Redesigning an antibody Fv against a cupin domain protein

A loop lysine, surrounded by acidic and hydrophobic antibody side chains, was the most distinctive residue of the site on this target, a cupin type-2 domain-containing protein from Opitutae. All structures and binding effects described here were predicted by computer, not measured in a laboratory.

Target sequence: MKISLLTWLTFSCLGAGLFAAETAKKPIMKSSVFDWNQLAVVATKTGERRQVFNGPTATLDNFSGHITTLRPGEIAHAPHRHPDEEMVIVKEGTLEVTINNEVRRAGTGSIFFYAPHDLHGMKNIGETNASYFVFRFVTAKTPPQN

Starting Fv: VH: EVQLQESGAELMKPGASVKISCKATGYTFTRYSIEWIKQRPGHSLEWIGEIVLLDGKLYYNEKVKGKVTFTADASSNTAYMQLSSLTSEDSAVYYCARMGYDDDYWGQGTTLTVSS VL: DIELTQSPATLSVTPGDSVSLSCRASQSIGSYLHWYQQKSHESPRLLIKYASILQSGIPSRFSGSGSGTDFTLSINSVETEDFGVYFCQQSEKYPLTFGGGTKLDIK

Modelled complex:
């Protein structure tokens, strides 16, 4: 299954700079399989992005998944915070993870979790590309944006 | 110490081709991308494109479609940009740069003058 | 392409003044905004990366702020060495783009 560019325009329910019509809702995500070879690759200065899914589920207000590939020495973003919880799974490479002033090294198979509003950042400290899965969750318990 | 050394100024006729070099020292050449940037007199900086030396991928600004070609020689730690079918609008200073998270490094610039 | 609009085009000040330079993106670029200084006949010099990260060797009177579409470079107590042209540059999306520049002139 291919997730189109339309998906990224309509997945943000709160705080987005661009809006589709308010009455249009994304369908509840069904049981699905997403093949690596069929995911669209968007090249960026820091590496690549692969959007997998982004939408509501039967029990989550939103569930998004993407894969980030970082070139050596690059960061995913400046350290930032957000209210949704986030889980990361490292597919390959060596990353330096910063969470609330603590720095840790992560490699292939590492799994980590950001609580709401954690200050977090990530850098590829290896000599090859690093790739990791990102999953973000929004529920009725998710705190306000600010 | 990281350093990018570009080739010297060029004076060219319209319709010719020129190849500008960017020799990198002080780091592992293939770990970082090389950017190419154009600056015409009285104009802002314009990104021409990038060669990703790790995997050889090339990214060109659509505005330079068919004008430029990037290559590199890992044995000499040198990146190249070839400009073809030169016109007076190609007269500019051309920079190579390594734009990473930690630090930026810029070549000294190569002045290209195309005169009829 | 993501357009970066810098304002003002020229800013004339006396050494010791504090100034703010604006950069506005045509669409959100998160924090992927960088600030350069260019003096006459020189290569650009990186000042600020990722909107707010001051680069090594750059005086602490420089600072950057903003995210999304609106960004500011601030210079507290401008010194004579600060005169030149300032460019913002985004790296969120290919092609990488630069703003038109703000010239900081002595009054």
């Amino acid at each position: 299954m291919k997730i189109s560019l339309l998906t990224w325009l309509t997945f943000s329910c709160l705080g987005a700079g661009l809006f589709a019509a308010e009455t249009a809702k994304k369908p509840i995500m069904k049981s699905s399989v997403f093949d690596w070879n069929q995911l669209a690759v968007v090249a960026t200065k820091t590496g690549e992005r692969r959007q997998v899914f982004n939408g509501p589920t039967a029990t989550l207000d939103n569930f998004s998944g993407h894969i980030t590939t970082l070139r050596p020495g690059e960061i995913a973003h400046a350290p930032h915070r957000h209210p949704d919880e986030e889980m990361v799974i490292v597919k390959e490479g060596t990353l330096e993870v910063t969470i609330n002033n603590e720095v840790r090294r992560a490699g292939t198979g590492s799994i980590f979790f950001y609580a709401p509003h954690d200050l977090h950042g990530m850098k590829n400290i290896g000599e090859t590309n690093a790739s990791y899965f990102v999953f973000r969750f929004v529920t009725a318990k998710t705190p306000p944006q600010n | 110490e990281v350093q990018l050394q570009e080739s010297g100024a060029e004076l060219m006729k319209p319709g010719a081709s020129v190849k500008i070099s960017c020799k990198a020292t002080g780091y592992t050449f293939t770990r970082y991308s090389i950017e190419w940037i154009k600056q015409r007199p009285g104009h802002s900086l314009e990104w021409i494109g990038e060669i990703v030396l790790l995997d050889g991928k090339l990214y060109y600004n659509e505005k330079v479609k068919g004008k430029v070609t990037f290559t590199a020689d890992a044995s000499s730690n040198t990146a190249y940009m070839q400009l073809s079918s030169l016109t007076s609008e190609d007269s500019a200073v051309y920079y190579c740069a390594r734009m990473g998270y930690d630090d930026d490094y810029w070549g000294q610039g190569t002045t290209l003058t195309v005169s009829s | 392409d993501i357009e970066l609009t810098q304002s003002p085009a020229t800013l004339s000040v006396t050494p010791g003044d504090s100034v703010s330079l604006s950069c506005r993106a045509s669409q959100s670029i998160g924090s992927y905004l960088h600030w350069y200084q260019q003096k006459s006949h020189e290569s650009p010099r990186l000042l600020i990366k990722y909107a707010s990260i001051l680069q090594s060797g750059i005086p602490s009177r420089f600072s950057g702020s903003g995210s999304g579409t609106d960004f500011t470079l601030s210079i507290n107590s401008v010194e004579t060495e600060d005169f030149g042209v300032y460019f913002c540059q985004q790296s969120e999306k290919y092609p990488l783009t630069f703003g038109g520049g703000t010239k900081l002139d002595i009054k």

Numbering is sequential along each chain rather than by an antibody scheme. Antibody residues are marked VH or VL, and unmarked residues belong to the target. Initially that lysine, Lys45, formed salt bridges with VH Glu35 and VH Glu50 and lay against VL Ser91, VL Tyr94 and VL Leu96. Each variant was built from and compared with the best design so far, called the working design.

Variant 1. Lysine in place of VH Arg31, in CDR-H1, was expected to enhance affinity greatly. The arginine had rested against Glu127 and hydrogen-bonded to the Gly126 backbone. Lysine gave up that bond but formed a salt bridge with Glu127 and reached Pro72, suggesting that its charge was better placed. The substitution was kept.

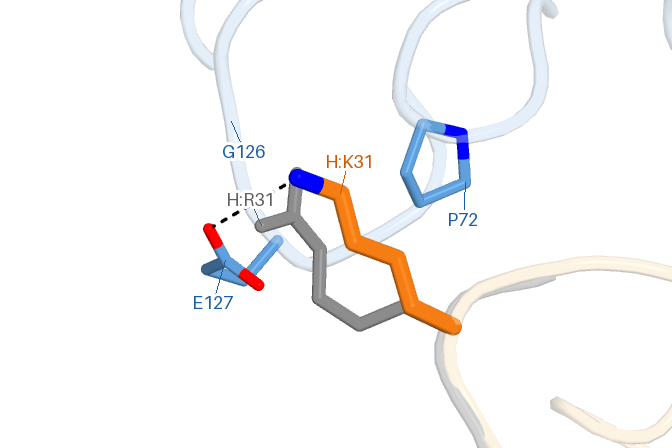
Lysine (orange) in place of VH Arg31 (gray), with target Pro72, Gly126 and Glu127 in blue. Each close-up shows one of several predicted models, with close polar atoms joined by dashes; the text follows the consensus of the predictions, so the two can differ.

Variant 2. Leucine in place of VL Ser31, with tryptophan in place of VL Leu96, scored far below the working design. The serine had hydrogen-bonded to the Ala78 backbone, which a leucine side chain cannot do, and tryptophan may have crowded Lys45. No reliable complex was predicted, so neither explanation could be checked.

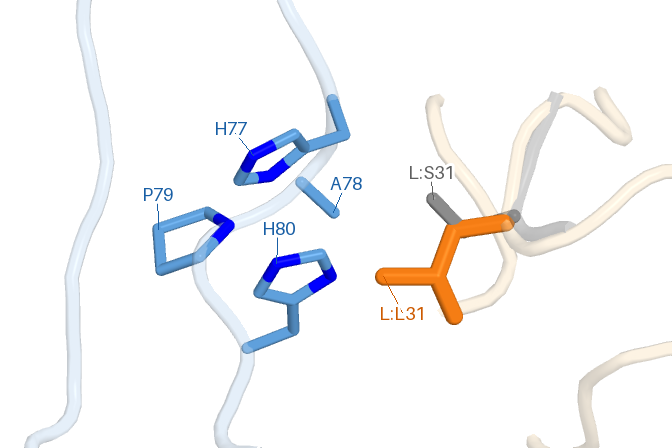
Leucine in place of VL Ser31, overlaid on the earlier pose near His77, Ala78 and Pro79.

Variant 3. Tyrosine in place of VH Leu54 and alanine in place of VL Ser91 were expected to reduce affinity sharply. The original residues had touched Pro72 and Lys45, respectively, and the variant could not be placed with confidence. Either the bulky ring or the loss of serine's hydroxyl could have been responsible.

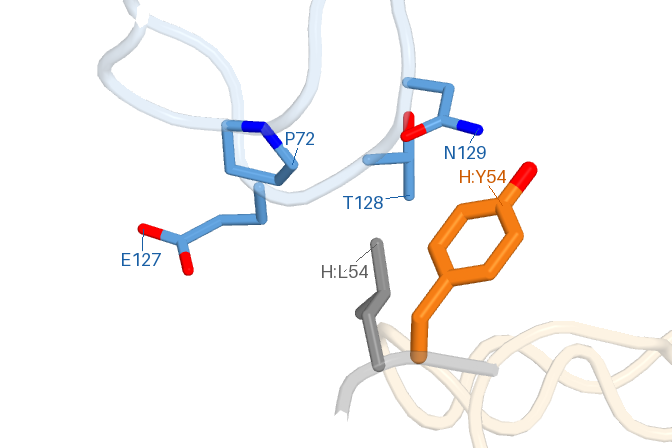
Tyrosine in place of VH Leu54, near Pro72 and Thr128.

Variant 4. With leucine in place of VH Glu50, the Fv scored far below the working design. This CDR-H2 glutamate had formed salt bridges with Lys45 and Arg71, and without it the binding mode became uncertain. Leucine probably left this basic patch short of a countercharge.

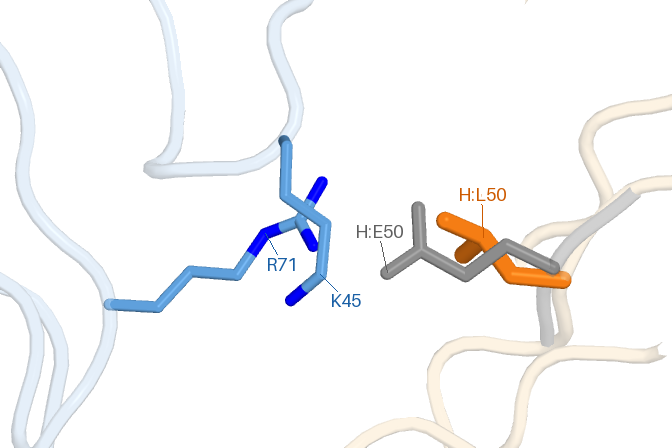
Leucine in place of VH Glu50, overlaid on the earlier pose beside Lys45 and Arg71.

Variant 5. Arginine back in place of VH Lys31, together with tyrosine in place of VH Leu54, was expected to reduce affinity greatly. Both outgoing residues had touched Pro72, and the lysine had paired with Glu127. No dependable structure emerged, and because the reversal undid an earlier gain, tyrosine's share of the loss was unclear.

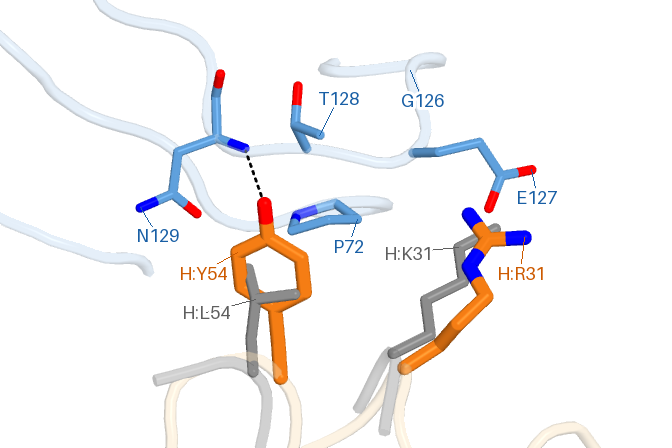
Arginine in place of VH Lys31 and tyrosine in place of VH Leu54, near Pro72 and Glu127.

Variant 6. Lysine in place of VH Tyr101 and tryptophan in place of VH Asp102 scored far below the working design. In CDR-H3, the tyrosine had lain against Glu74, Ile75 and Lys123, while the aspartate formed a salt bridge with Lys123. The new contacts were uncertain, but removing an acid and adding a base near that target lysine was plausibly unfavorable.

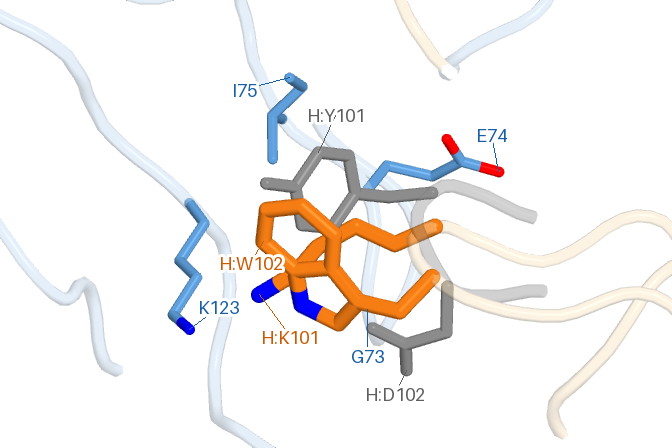
Lysine in place of VH Tyr101 and tryptophan in place of VH Asp102, near Glu74, Ile75 and Lys123.

Variant 7. Arginine in place of VH Tyr101, on its own, was expected to reduce affinity steeply. The Fv found no convincing position even with VH Asp102 intact. An aromatic ring apparently suited the surface of Ile75 and Lys123 better than a flexible cation did, despite the nearby Glu74.

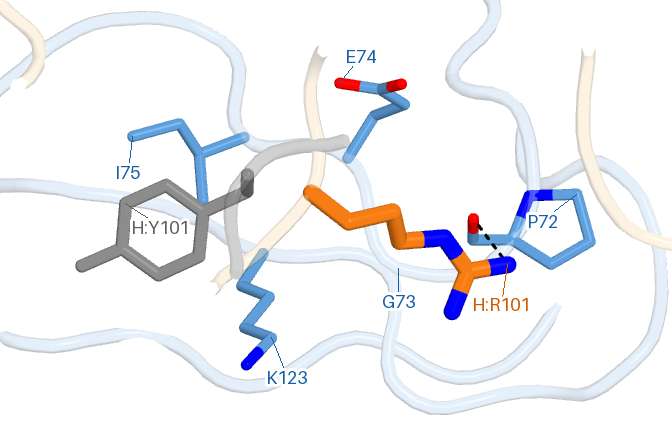
Arginine in place of VH Tyr101, near Glu74, Ile75 and Lys123.

Variant 8. Tryptophan in place of VH Glu35, paired with leucine in place of VH Tyr59, scored far below the working design. The glutamate had balanced the charge of Lys45, and the tyrosine had covered Ala43. Losing either interaction might explain the drop, but the modelled complex was too uncertain to tell.

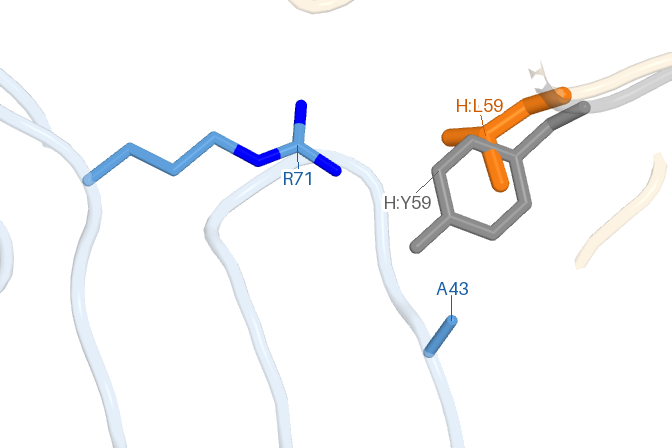
Leucine in place of VH Tyr59, overlaid on the earlier pose near Ala43 and Arg71.

Variant 9. Phenylalanine in place of VH Leu54 and arginine in place of VH Lys57 were expected to reduce affinity greatly. The leucine had met Pro72 and the lysine had paired with Glu48, whereas the variant had no trustworthy pose. Since arginine preserved the charge, suspicion fell on the ring, although no aromatic residue was tested alone at VH 54.

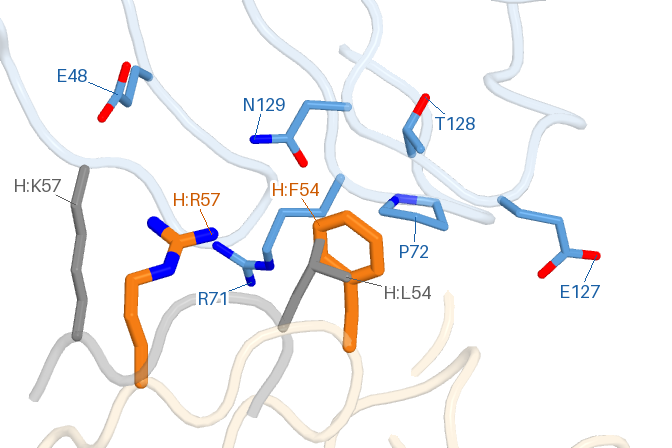
Phenylalanine in place of VH Leu54 and arginine in place of VH Lys57, near Glu48 and Pro72.

Variant 10. Phenylalanine in place of VL Tyr32, with arginine in place of VL Tyr94, scored far below the working design. VL Tyr32 had hydrogen-bonded to the Ala76 backbone. VL Tyr94 had lain along Ala43, Thr44 and Lys45, bonding to the Thr44 backbone and to Arg71. The new arrangement was unresolved, but both hydroxyls were gone, and the basic patch may have repelled arginine.

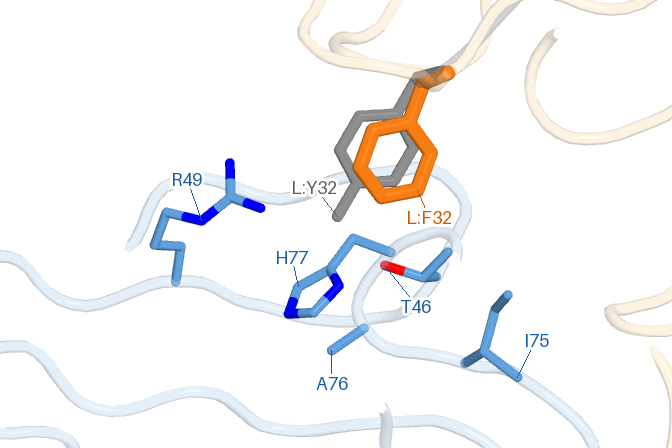
Phenylalanine in place of VL Tyr32, overlaid on the earlier pose near Ala76 and His77.

Variant 11. Aspartate in place of VH Tyr32 and proline in place of VL Glu92 were expected to reduce affinity. The tyrosine had grazed Pro72, whereas aspartate made no lasting contact. The glutamate had only brushed Thr44, while proline settled against Thr44 and Lys45 and made a backbone hydrogen bond with the latter. However, the pose shifted and VH Ser33 lost its hydrogen bond to Arg71, perhaps outweighing the local gain.

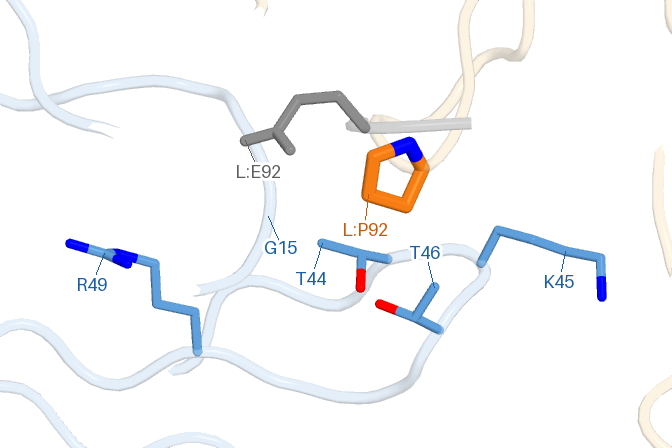
Proline in place of VL Glu92, near Thr44 and Lys45.

Variant 12. With aspartate in place of both VL Ser91 and VL Glu92, the Fv scored far below the working design. The serine had touched Lys45 and the glutamate had skimmed Thr44, but the variant could not be positioned reliably. Lys45 already had acidic partners, so another carboxylate may have cost more to bury than it returned.

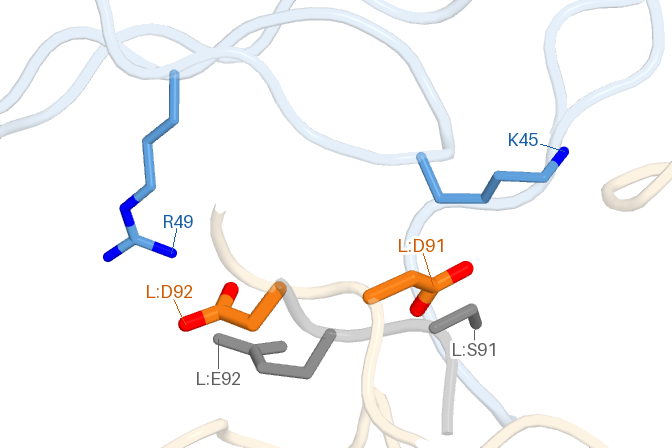
Aspartate in place of VL Ser91 and VL Glu92, near Lys45 and Arg49.

Variant 13. Isoleucine in place of VH Tyr32 and glutamate in place of VL Leu96 were expected to reduce affinity sharply. The tyrosine's contact with Pro72 had been marginal, while the leucine had flanked Lys45. No clear binding mode remained. The lysine's hydrocarbon stem may prefer a nonpolar neighbor, though neither substitution was isolated.

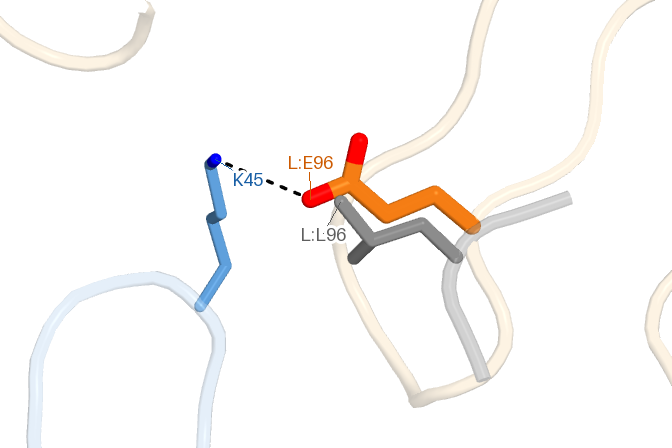
Glutamate in place of VL Leu96, beside Lys45.

Variant 14. Threonine in place of both VH Gly100 and VL Ser91 scored far above the working design. As before, VH 100 only grazed Glu74 and VL 91 lay against Lys45, so the contacts did not explain the gain. The branched side chains may have steadied the CDR3 loops. Both were carried forward.

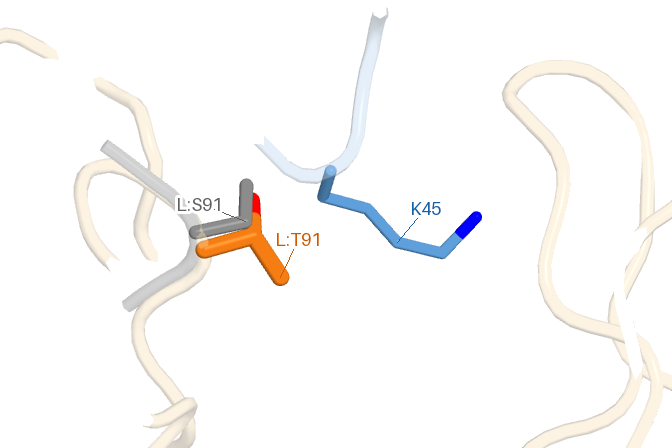
Threonine in place of VL Ser91, beside Lys45.

Variant 15. Aspartate in place of VH Glu35 and isoleucine in place of VH Leu54 left expected affinity about unchanged. The shorter acid kept the salt bridge to Lys45 but no longer packed against it, and isoleucine touched Pro72 and Thr128 as leucine had. VH Ser33 lost its hydrogen bond to Arg71. This conservative pair appeared tolerated but was not adopted.

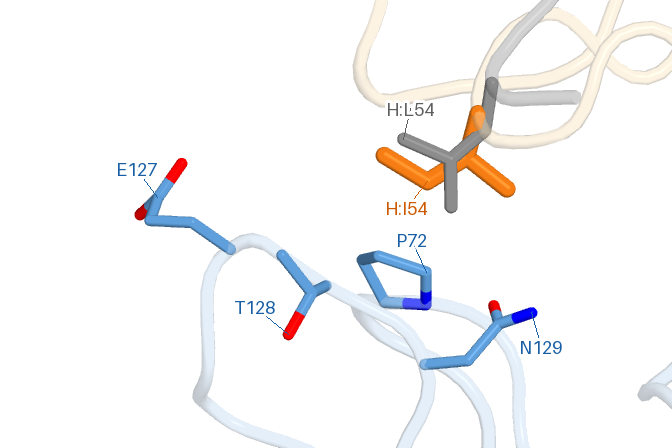
Isoleucine in place of VH Leu54, near Pro72 and Thr128.

Variant 16. Threonine in place of VH Met99, with glutamate in place of VL Ile53, was expected to enhance affinity. Threonine retained the backbone hydrogen bond to Lys45 and added another through its hydroxyl. Glutamate lightly touched Ala78 and Pro79, where isoleucine had made no stable contact. Elsewhere, VH Thr100 settled against Glu74 and VH Tyr101 gained a backbone hydrogen bond with Gly73, while VH Glu50 lost its salt bridge to Lys45. The new contacts may have outweighed that loss. Both substitutions were kept, with their separate contributions unknown.

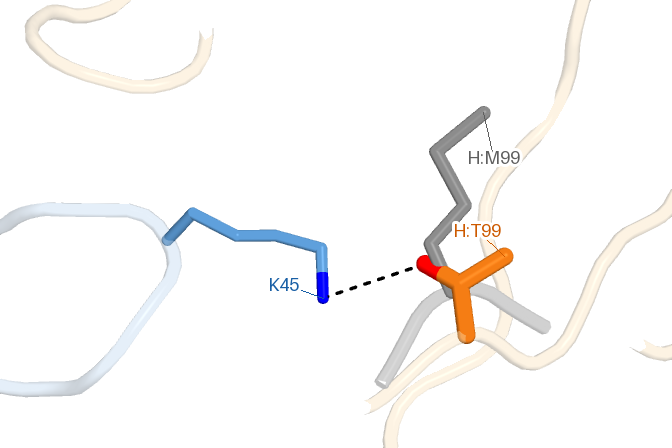
Threonine in place of VH Met99, beside Lys45.

Variant 17. Glutamine in place of VL Tyr50 and valine in place of VL Tyr94 scored far below the working design. Glutamine stayed against His77 and Ala78 and bonded to the Ala78 backbone, but lost Ile75. Valine kept Ala43 and Thr44 and gained a backbone bond with Ala43, but lost the Lys45 contact and the hydrogen bonds to Thr44 and Arg71. VH Val52 also parted from Arg71, and VH Tyr101 from Gly73 and Lys123. Gains elsewhere, including a salt bridge from VL Glu92 to Arg49, apparently could not compensate.

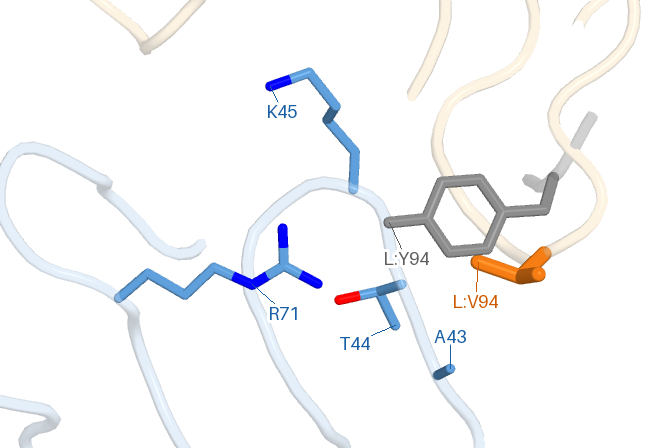
Valine in place of VL Tyr94, near Ala43, Thr44, Lys45 and Arg71.

The best design overall was variant 16, which scored far above the start. Its new residues were VH Lys31, VH Thr99, VH Thr100, VL Thr91 and VL Glu53.

Final Fv: VH: EVQLQESGAELMKPGASVKISCKATGYTFTKYSIEWIKQRPGHSLEWIGEIVLLDGKLYYNEKVKGKVTFTADASSNTAYMQLSSLTSEDSAVYYCARTTYDDDYWGQGTTLTVSS VL: DIELTQSPATLSVTPGDSVSLSCRASQSIGSYLHWYQQKSHESPRLLIKYASELQSGIPSRFSGSGSGTDFTLSINSVETEDFGVYFCQQTEKYPLTFGGGTKLDIK

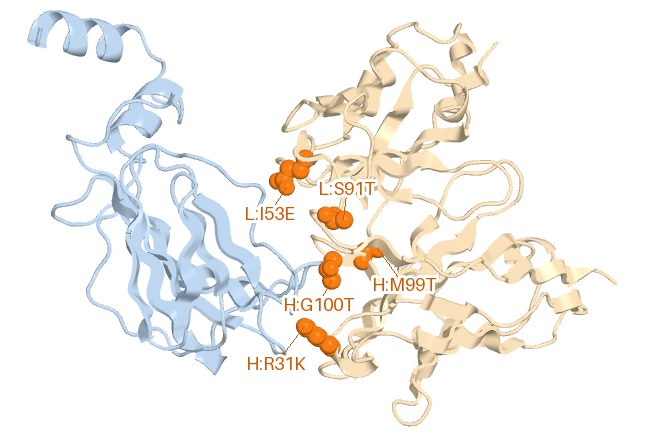
The final complex, with the target pale blue, the Fv pale orange and side chains that differ from the start as orange spheres.

Against this target, the predictions favored a mixed pocket for Lys45: an acid at VH 35, a small hydrogen-bonding residue at VH 99, and uncharged walls from VL Thr91, VL Tyr94 and VL Leu96. Around it they favored matched charges, with VH Glu50 facing Arg71, VH Lys31 facing Glu127, VH Lys57 facing Glu48 and VH Asp102 facing Lys123. They also favored keeping tyrosines at VH 101, VL 32 and VL 50 along the stretch from Ile75 to Ala78, and an aliphatic residue at VH 54 against Pro72. Threonine at VH 100 and glutamate at VL 53 each belonged to a favorable pair.

The clearest things to avoid were a hydrophobic replacement for VH Glu50 and a positive charge at VH 101. Aromatic rings at VH 54, extra acids or bulky rings around Lys45, and replacements for VL Tyr94 were also disfavored, though that evidence came only from paired substitutions.